# Minibinder mutations against a Cytophagales Rieske domain-containing protein

An arginine near the N terminus of the target, a Rieske domain-containing protein from Cytophagales, stood out in the modelled site, surrounded by acidic and nonpolar side chains of a 94-residue helical minibinder. All structures and binding effects described here were computed, not measured.

Target sequence: MDRKQFIKACGISCLGLSTATFSLSGCASVYSVQGSVSDKTISFPKESFFETKKSGEKIARQVVVVNVDNLKFPVAVYDDGNDKYTAVWLKCSHQGNEVSVHGDSLSCSAHGSAYDRSGKVTKGPAKEDLRKFNVRSDETTIFIQLA

Starting binder sequence: SDEDFIELEEILRRAVREGKKVDEKNKKRTYRNYYNFFKEFYEVFKDDKELNEWLERRGKKKIFDEILESIKEADSSEESIKKLIDLFEKLLNQ

Predicted structure:
């Protein structure tokens, strides 16, 4: 996002008009959820890919970042359409720094490595793609297979 | 513009103030939100010539460059986030 978009987004969230609570969640372009772990599988709701506005309008997200208590780095999950998803582990393949999500781009700011939404390296010094996980889903839930 | 940078300063001052009183109950989520904020800040402002010139005129270029370098190395750990909060406080109080 550009400077004015950033300031507007953060200003709305930070001003807390009629509310007492400060939050930076509106400043970032990335939506995060907490994933549940059972038997080497992470699960999270399919509804995470949608925001329902007060008007009733649903807005689709292209990416959700899934946090897991026992995993050092989160998993980015991209909606590829037709109940297909791509799950990418946000551990940089160069030196293992955390990778940040910026829309369809993944970047490791430590040394400037970059990847596309499939985890494929697009800019060095990283030479290997990010680790991916198999994904399945049912009507309500997305399952990420860790093993 | 100067109005953008004054508004950004207000956002940063509030972020620093709130980041020093993080509730233990929500600590992990709060530091994740700070991480996302700092990484987006880096992507938006790392090449912002207007902001760099504005800070340079105010004698704040060196601390800002240190902030950008520290964001590059940061992860979402409490240690990393607290370090960044302290650096931004230094920028704001210089």
């Amino acid at each position: 996002m550009d400077r004015k978009q950033f300031i507007k987004a953060c200003g709305i969230s930070c001003l807390g008009l009629s509310t007492a609570t400060f939050s930076l969640s509106g400043c970032a372009s990335v939506y995060s959820v907490q994933g549940s772990v059972s038997d080497k599988t992470i699960s999270f709701p399919k509804e995470s890919f949608f925001e329902t506005k007060k008007s009733g309008e649903k807005i689709a997200r292209q990416v959700v970042v899934v946090n897991v208590d026992n995993l050092k780095f989160p998993v980015a999950v991209y909606d590829d359409g037709n109940d297909k998803y791509t799950a990418v582990w946000l551990k940089c393949s160069h030196q293992g720094n955390e990778v940040s999500v910026h829309g369809d781009s993944l970047s490791c700011s430590a040394h400037g490595s970059a990847y596309d939404r499939s985890g494929k390296v697009t800019k060095g010094p990283a030479k290997e793609d990010l680790r991916k996980f198999n994904v399945r889903s049912d009507e309500t839930t997305i399952f990420i297979q860790l093993a | 513009s100067d109005e953008d940078f004054i508004e950004l300063e207000e956002i940063l001052r509030r972020a620093v103030r709130e980041g020093k009183k993080v509730d233990e109950k929500n600590k992990k989520r709060t530091y994740r939100n700070y991480y996302n904020f700092f990484k987006e800040f880096y992507e938006v402002f790392k090449d912002d010539k207007e902001l760099n010139e504005w800070l340079e005129r105010r004698g704040k270029k060196k601390i800002f460059d240190e902030i950008l370098e520290s964001i590059k190395e940061a992860d979402s750990s409490e240690e990393s986030i607290k370090k960044l909060i302290d650096l931004f406080e230094k920028l704001l109080n210089q």

Each trial mutated the current lead, initially the starting design, and was compared with it. Residues belong to the binder unless identified as the target's.

## Contacts around target Phe22, Glu98 and His102

Trial 1 put leucine in place of Glu18, which lay in helix 1 against target Phe22, and arginine in place of Tyr35, which lay in helix 2 against target Glu98. The binder was predicted to hold the target more loosely than the current lead did. No reliable pose emerged, so there was no evidence that the arginine paired with the glutamate, and neither mutation could be blamed alone.

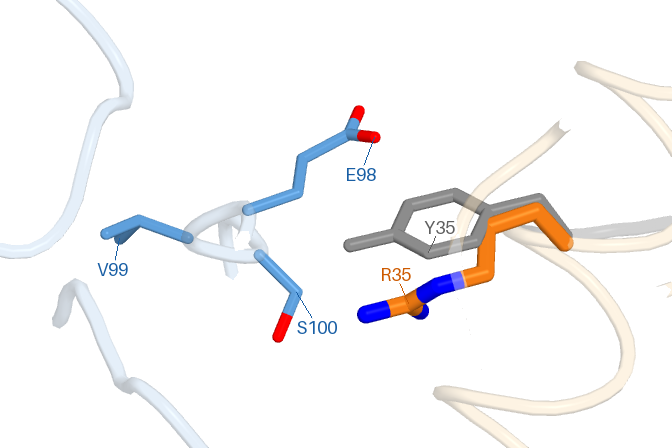
Arginine in place of Tyr35, overlaid on the earlier pose near target Glu98, Val99 and Ser100, with the old side chain gray, the new one orange and target residues blue. Only one of the repeated predictions is pictured each time, with dashes for its possible hydrogen bonds; only those that persist from model to model count as bonds in the text.

Trial 2 put methionine in place of Glu43, a helix 2 residue resting on target His102. Binding was expected to persist about unchanged, and the lead was kept. Methionine rested on the same histidine, suggesting that this contact did not require a charge.

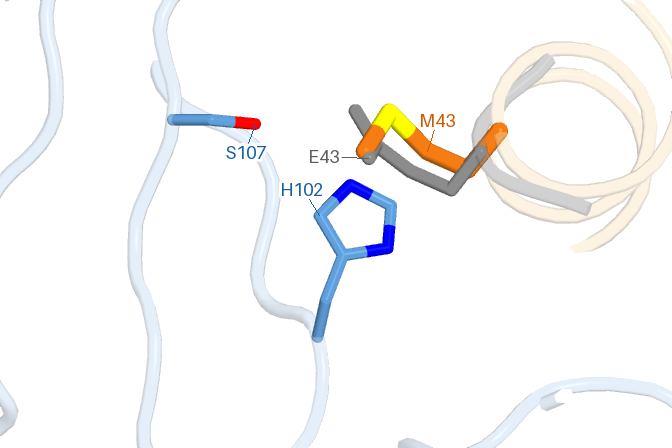
Methionine in place of Glu43, with target His102 and Ser107.

Trial 3 put threonine in place of Tyr35, the neighbor of target Glu98. Predicted affinity worsened. This mutation alone left the binding pose uncertain, possibly because a short, branched side chain could not replace the broad packing surface of the ring.

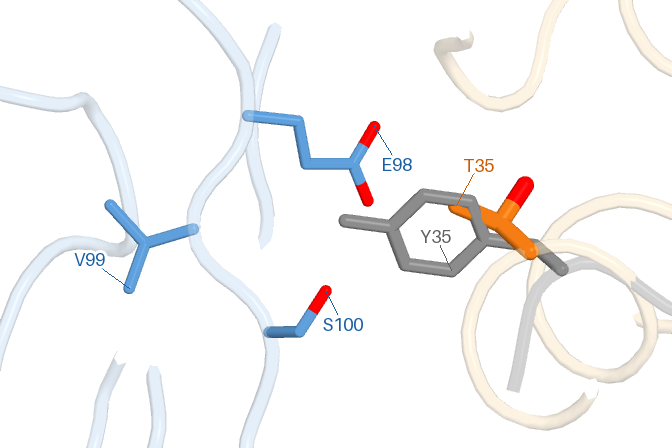
Threonine in place of Tyr35, with target Glu98, Val99 and Ser100.

Trial 4 combined asparagine in place of Arg14 with serine in place of Asn93. The helix 1 arginine had packed against target Cys14 and Phe22 and hydrogen-bonded to the cysteine's backbone, while Asn93, in helix 5, had no lasting target contact. The variant came out level with the current lead in the predictions and was not adopted. Asn14 touched only the phenylalanine, Ser93 stayed off the target, and Lys72 lost its backbone hydrogen bond to target Ala110. Neither lost hydrogen bond appeared essential.

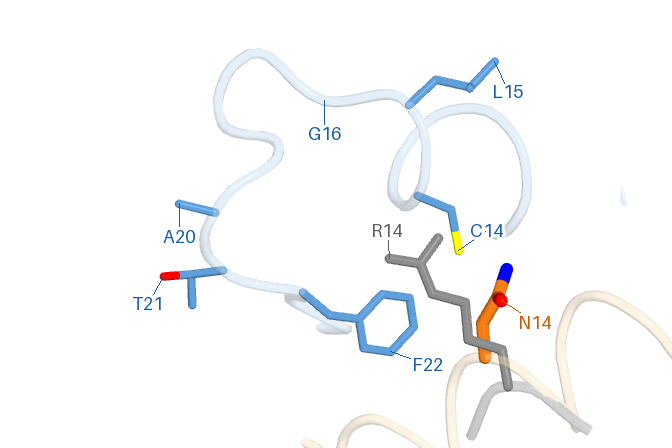
Asparagine in place of Arg14, with target residues including Cys14 and Phe22.

Trial 5 put methionine in place of Tyr35 and glutamate in place of Asp75, a loop residue that grazed target Glu98 beside the tyrosine's contact. This sequence was predicted to bind more loosely. It could not be placed with confidence. Every replacement of Tyr35 had now accompanied a loss, consistent with a need for the ring, although the longer acid might also have repelled target Glu98.

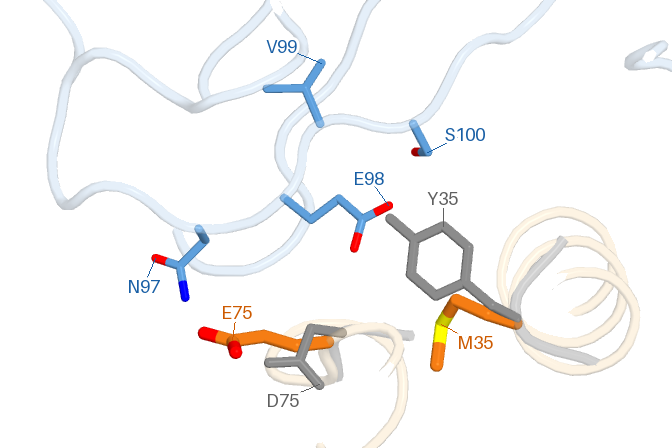
Methionine in place of Tyr35 and glutamate in place of Asp75, overlaid on the earlier pose near target Asn97 through Ser100.

## The target's loops and strands

Trial 6 put leucine in place of Lys72 in helix 4. The lysine had packed against target Ser109 and used its backbone to hydrogen-bond with that serine and target Ala110. The modelled binder held on more loosely than the current lead. Its pose was unresolved, and because leucine retains the same backbone groups, those hydrogen bonds did not readily explain the loss.

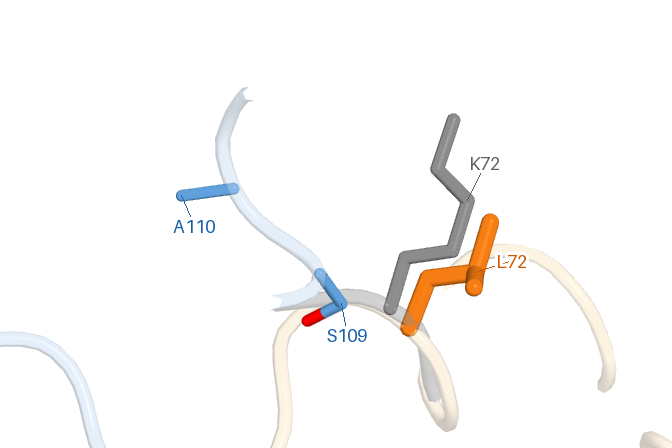
Leucine in place of Lys72, with target Ser109 and Ala110.

Trial 7 put asparagine in place of Arg32 and isoleucine in place of Asn33, both in helix 2. The arginine had formed a salt bridge with target Glu98, hydrogen-bonded to target Asn67 and packed against target Pro74; Asn33 had only brushed target Leu24 and Ser25. Binding was expected to weaken. No dependable pose was found. Losing the arginine's reach and charge was a plausible cause, but the mutations were not tested separately.

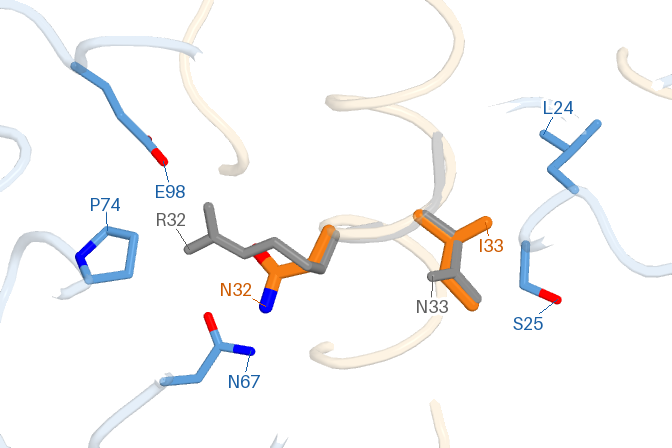
Asparagine in place of Arg32 and isoleucine in place of Asn33, overlaid on the earlier pose near target Leu24, Ser25, Asn67, Pro74 and Glu98.

Trial 8 put phenylalanine in place of Leu51, a helix 3 residue in marginal contact with target Arg3. Predicted affinity was roughly maintained, and the lead stood. The ring made no consistent target contact, so the added bulk probably lay outside the interface.

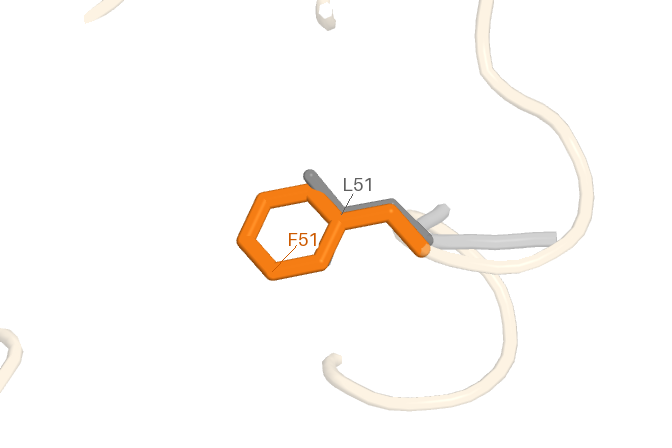
Phenylalanine in place of Leu51, with no target residue close enough to be drawn.

Trial 9 put phenylalanine in place of Glu73 in helix 4, where the glutamate had scarcely reached target Ala110. The variant came out ahead in the predictions and became the current lead. The ring packed against the alanine, whose methyl group likely suited a nonpolar partner better than a carboxylate. The gain came despite the loss of Ile11's contact with target Gly11 and a hydrogen bond from Ser76 to target Glu98.

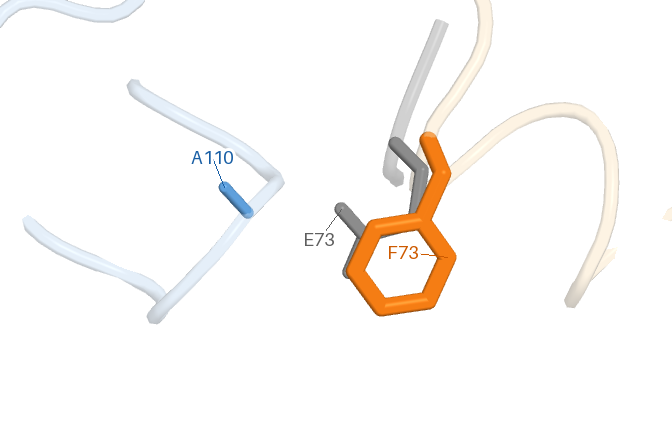
Phenylalanine in place of Glu73, with target Ala110.

Trial 10 put isoleucine in place of Arg29 in helix 2, which had made only glancing contact with target Tyr31. This sequence was predicted to bind more tightly and took over as lead. Isoleucine packed against target Ser32 and Val33, while Arg32 gained contact with target Ser32, Tyr35 with target Ser100, and Ile11 again with target Gly11. A compact hydrophobic side chain may have seated the helix better against this strand.

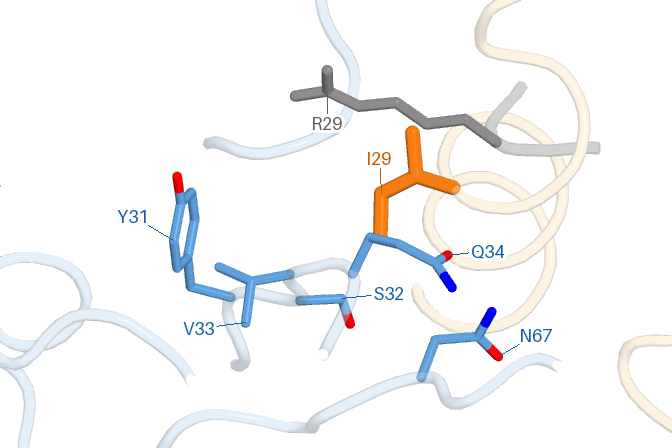
Isoleucine in place of Arg29, with target Tyr31 through Gln34 and Asn67.

## The target's N-terminal region and Asp69

Trial 11 put tryptophan in place of Phe5, which touched target Arg3 from helix 1, and isoleucine in place of Phe37, which spanned target Phe6, Cys10, Leu24 and Cys27 from helix 2. The predicted hold was looser than the current lead's. Trp5 kept the arginine contact. Ile37 retained target Leu24 and Cys27 and added Ala28 but lost Phe6 and Cys10, and Ile11 left target Gly11. An underfilled hydrophobic patch was the likelier explanation, though the tryptophan could have contributed.

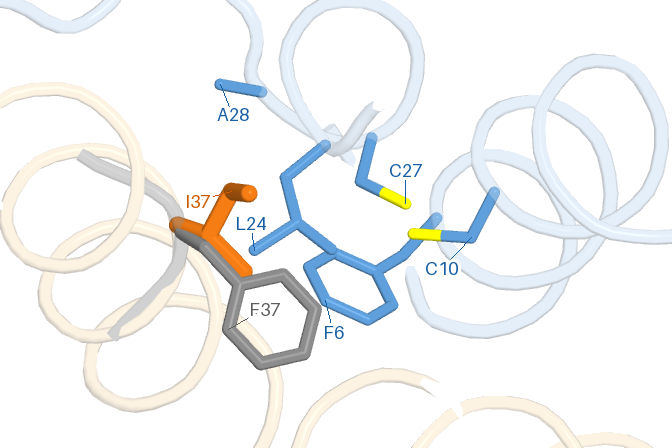
Isoleucine in place of Phe37, with target Phe6, Cys10, Leu24, Cys27 and Ala28.

Trial 12 put glutamate in place of Lys28 and tyrosine in place of Phe45, both in helix 2. The lysine had formed a salt bridge and a hydrogen bond with target Asp69, and the phenylalanine had packed against target Arg3 and Phe6. Binding was expected to weaken. Tyr45 preserved its predecessor's contacts, whereas Glu28 brought a negative charge close to the aspartate, making repulsion the more probable cause. Leu8 also lost contact with target Phe6, and Ile11 with target Gly11.

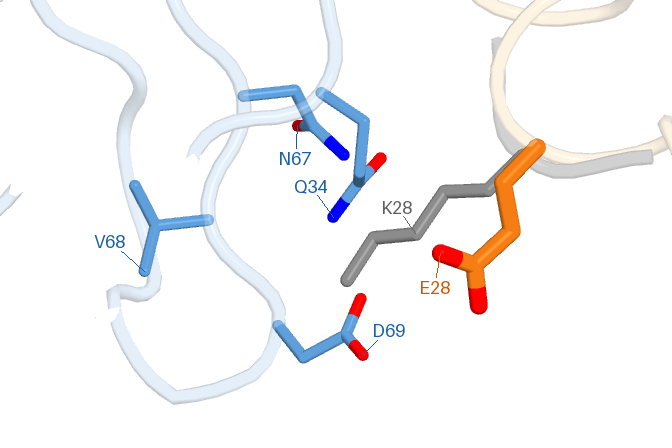
Glutamate in place of Lys28, with target Gln34, Asn67, Val68 and Asp69.

Trial 13 put phenylalanine in place of Tyr34, which lay against target Leu24 from helix 2, and isoleucine in place of Phe45, the neighbor of target Arg3 and Phe6. Predicted affinity improved, and both mutations were carried forward. Phe34 still met the leucine, while Ile45 made no stable target contact. Leu8 gained contact with target Arg3, Ile11 exchanged target Gly11 for Phe22, Glu40 reached target Ala28, and Phe37 lost target Cys10. Removing a hydroxyl beside a leucine or allowing the helices to resettle might have helped, but neither effect was isolated.

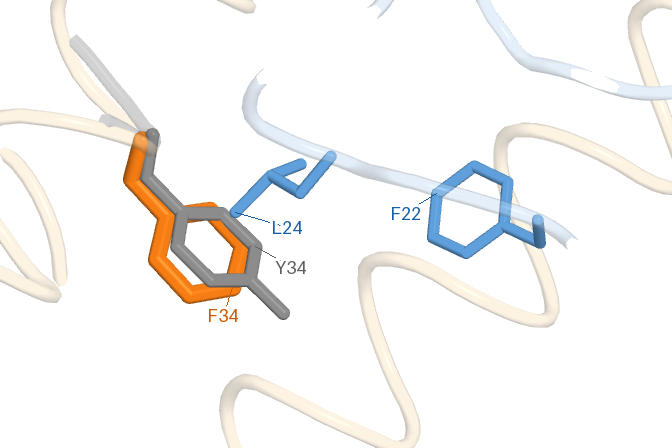
Phenylalanine in place of Tyr34, with target Phe22 and Leu24.

Trial 14 paired leucine in place of Glu7, which lay in helix 1 against target Ile7, Ile12 and Cys14, with methionine in place of Glu43, beside target His102. The variant was predicted to come out ahead and became the current lead. Leu7 kept those contacts and added target Ser13, and Met43 stayed on the histidine. Glu3 also reached target Cys14, and Asp4 packed against target Arg3. Since methionine alone had been neutral in an earlier background, the gain probably came from matching leucine to a largely nonpolar surface.

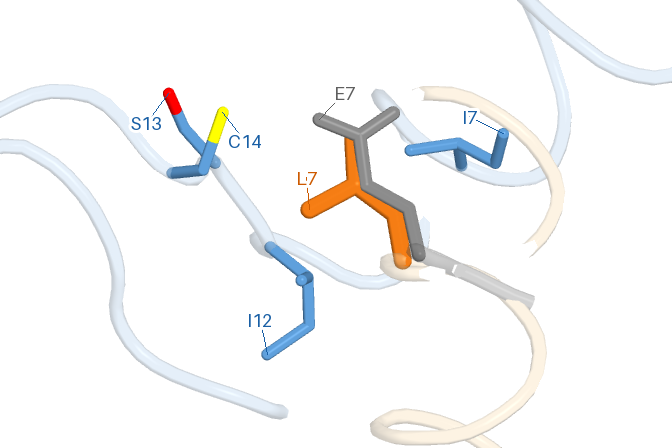
Leucine in place of Glu7, with target Ile7, Ile12, Ser13 and Cys14.

Trial 15 put isoleucine in place of Ala15 in helix 1, at the fringe of target Phe22 and Leu24. This sequence was predicted to bind more loosely and was dropped. Ile15 packed against the phenylalanine and Asn33 against the leucine, but Glu18 lost its contact with target Phe22. The larger side chain may have crowded a space that alanine already fitted.

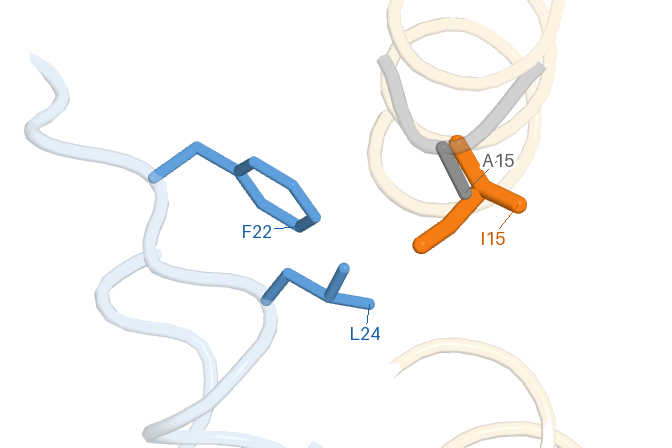
Isoleucine in place of Ala15, with target Phe22 and Leu24.

## What the predictions favor

The best design came from trial 14 and carried the new residues Leu7, Ile29, Phe34, Met43, Ile45 and Phe73. It was predicted to bind far better than the starting design, with a confidently modelled interface.

Final binder sequence: SDEDFILLEEILRRAVREGKKVDEKNKKITYRNFYNFFKEFYMVIKDDKELNEWLERRGKKKIFDEILESIKFADSSEESIKKLIDLFEKLLNQ

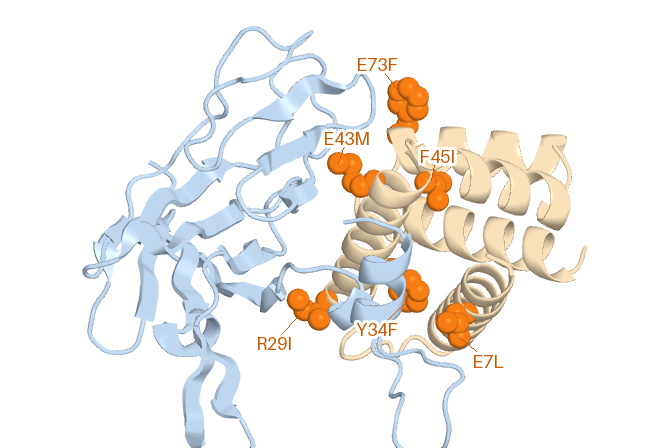
The final complex, with the target pale blue, the binder pale orange and side chains that differ from the start as orange spheres.

The predictions favored nonpolar side chains against the target's nonpolar surfaces: Leu7 on target Ile7 and Ile12, Ile29 on target Val33, Phe73 on target Ala110, and rings at positions 34 and 37 around target Leu24. Leu8, Ile11, Phe41 and Val44, which were never varied, extended this packing over the target's N-terminal helix.

They also favored retaining Tyr35 beside target Glu98, Lys72 at target Ser109, and complementary charges, with Lys28 facing target Asp69 and Arg32 facing target Glu98. The untested Asp4, Asp48 and Glu50 formed salt bridges with target Arg3, while Lys39 and Glu40 hydrogen-bonded to target Ser109 and His102, respectively.

Positions 14, 43, 51 and 93 tolerated the substitutions tried. The predictions argued against replacing Tyr35 or Lys72 and against added bulk at position 15. Less certainly, because these came in pairs with other mutations, they disfavored an acid at position 28 and smaller side chains at positions 32 and 37.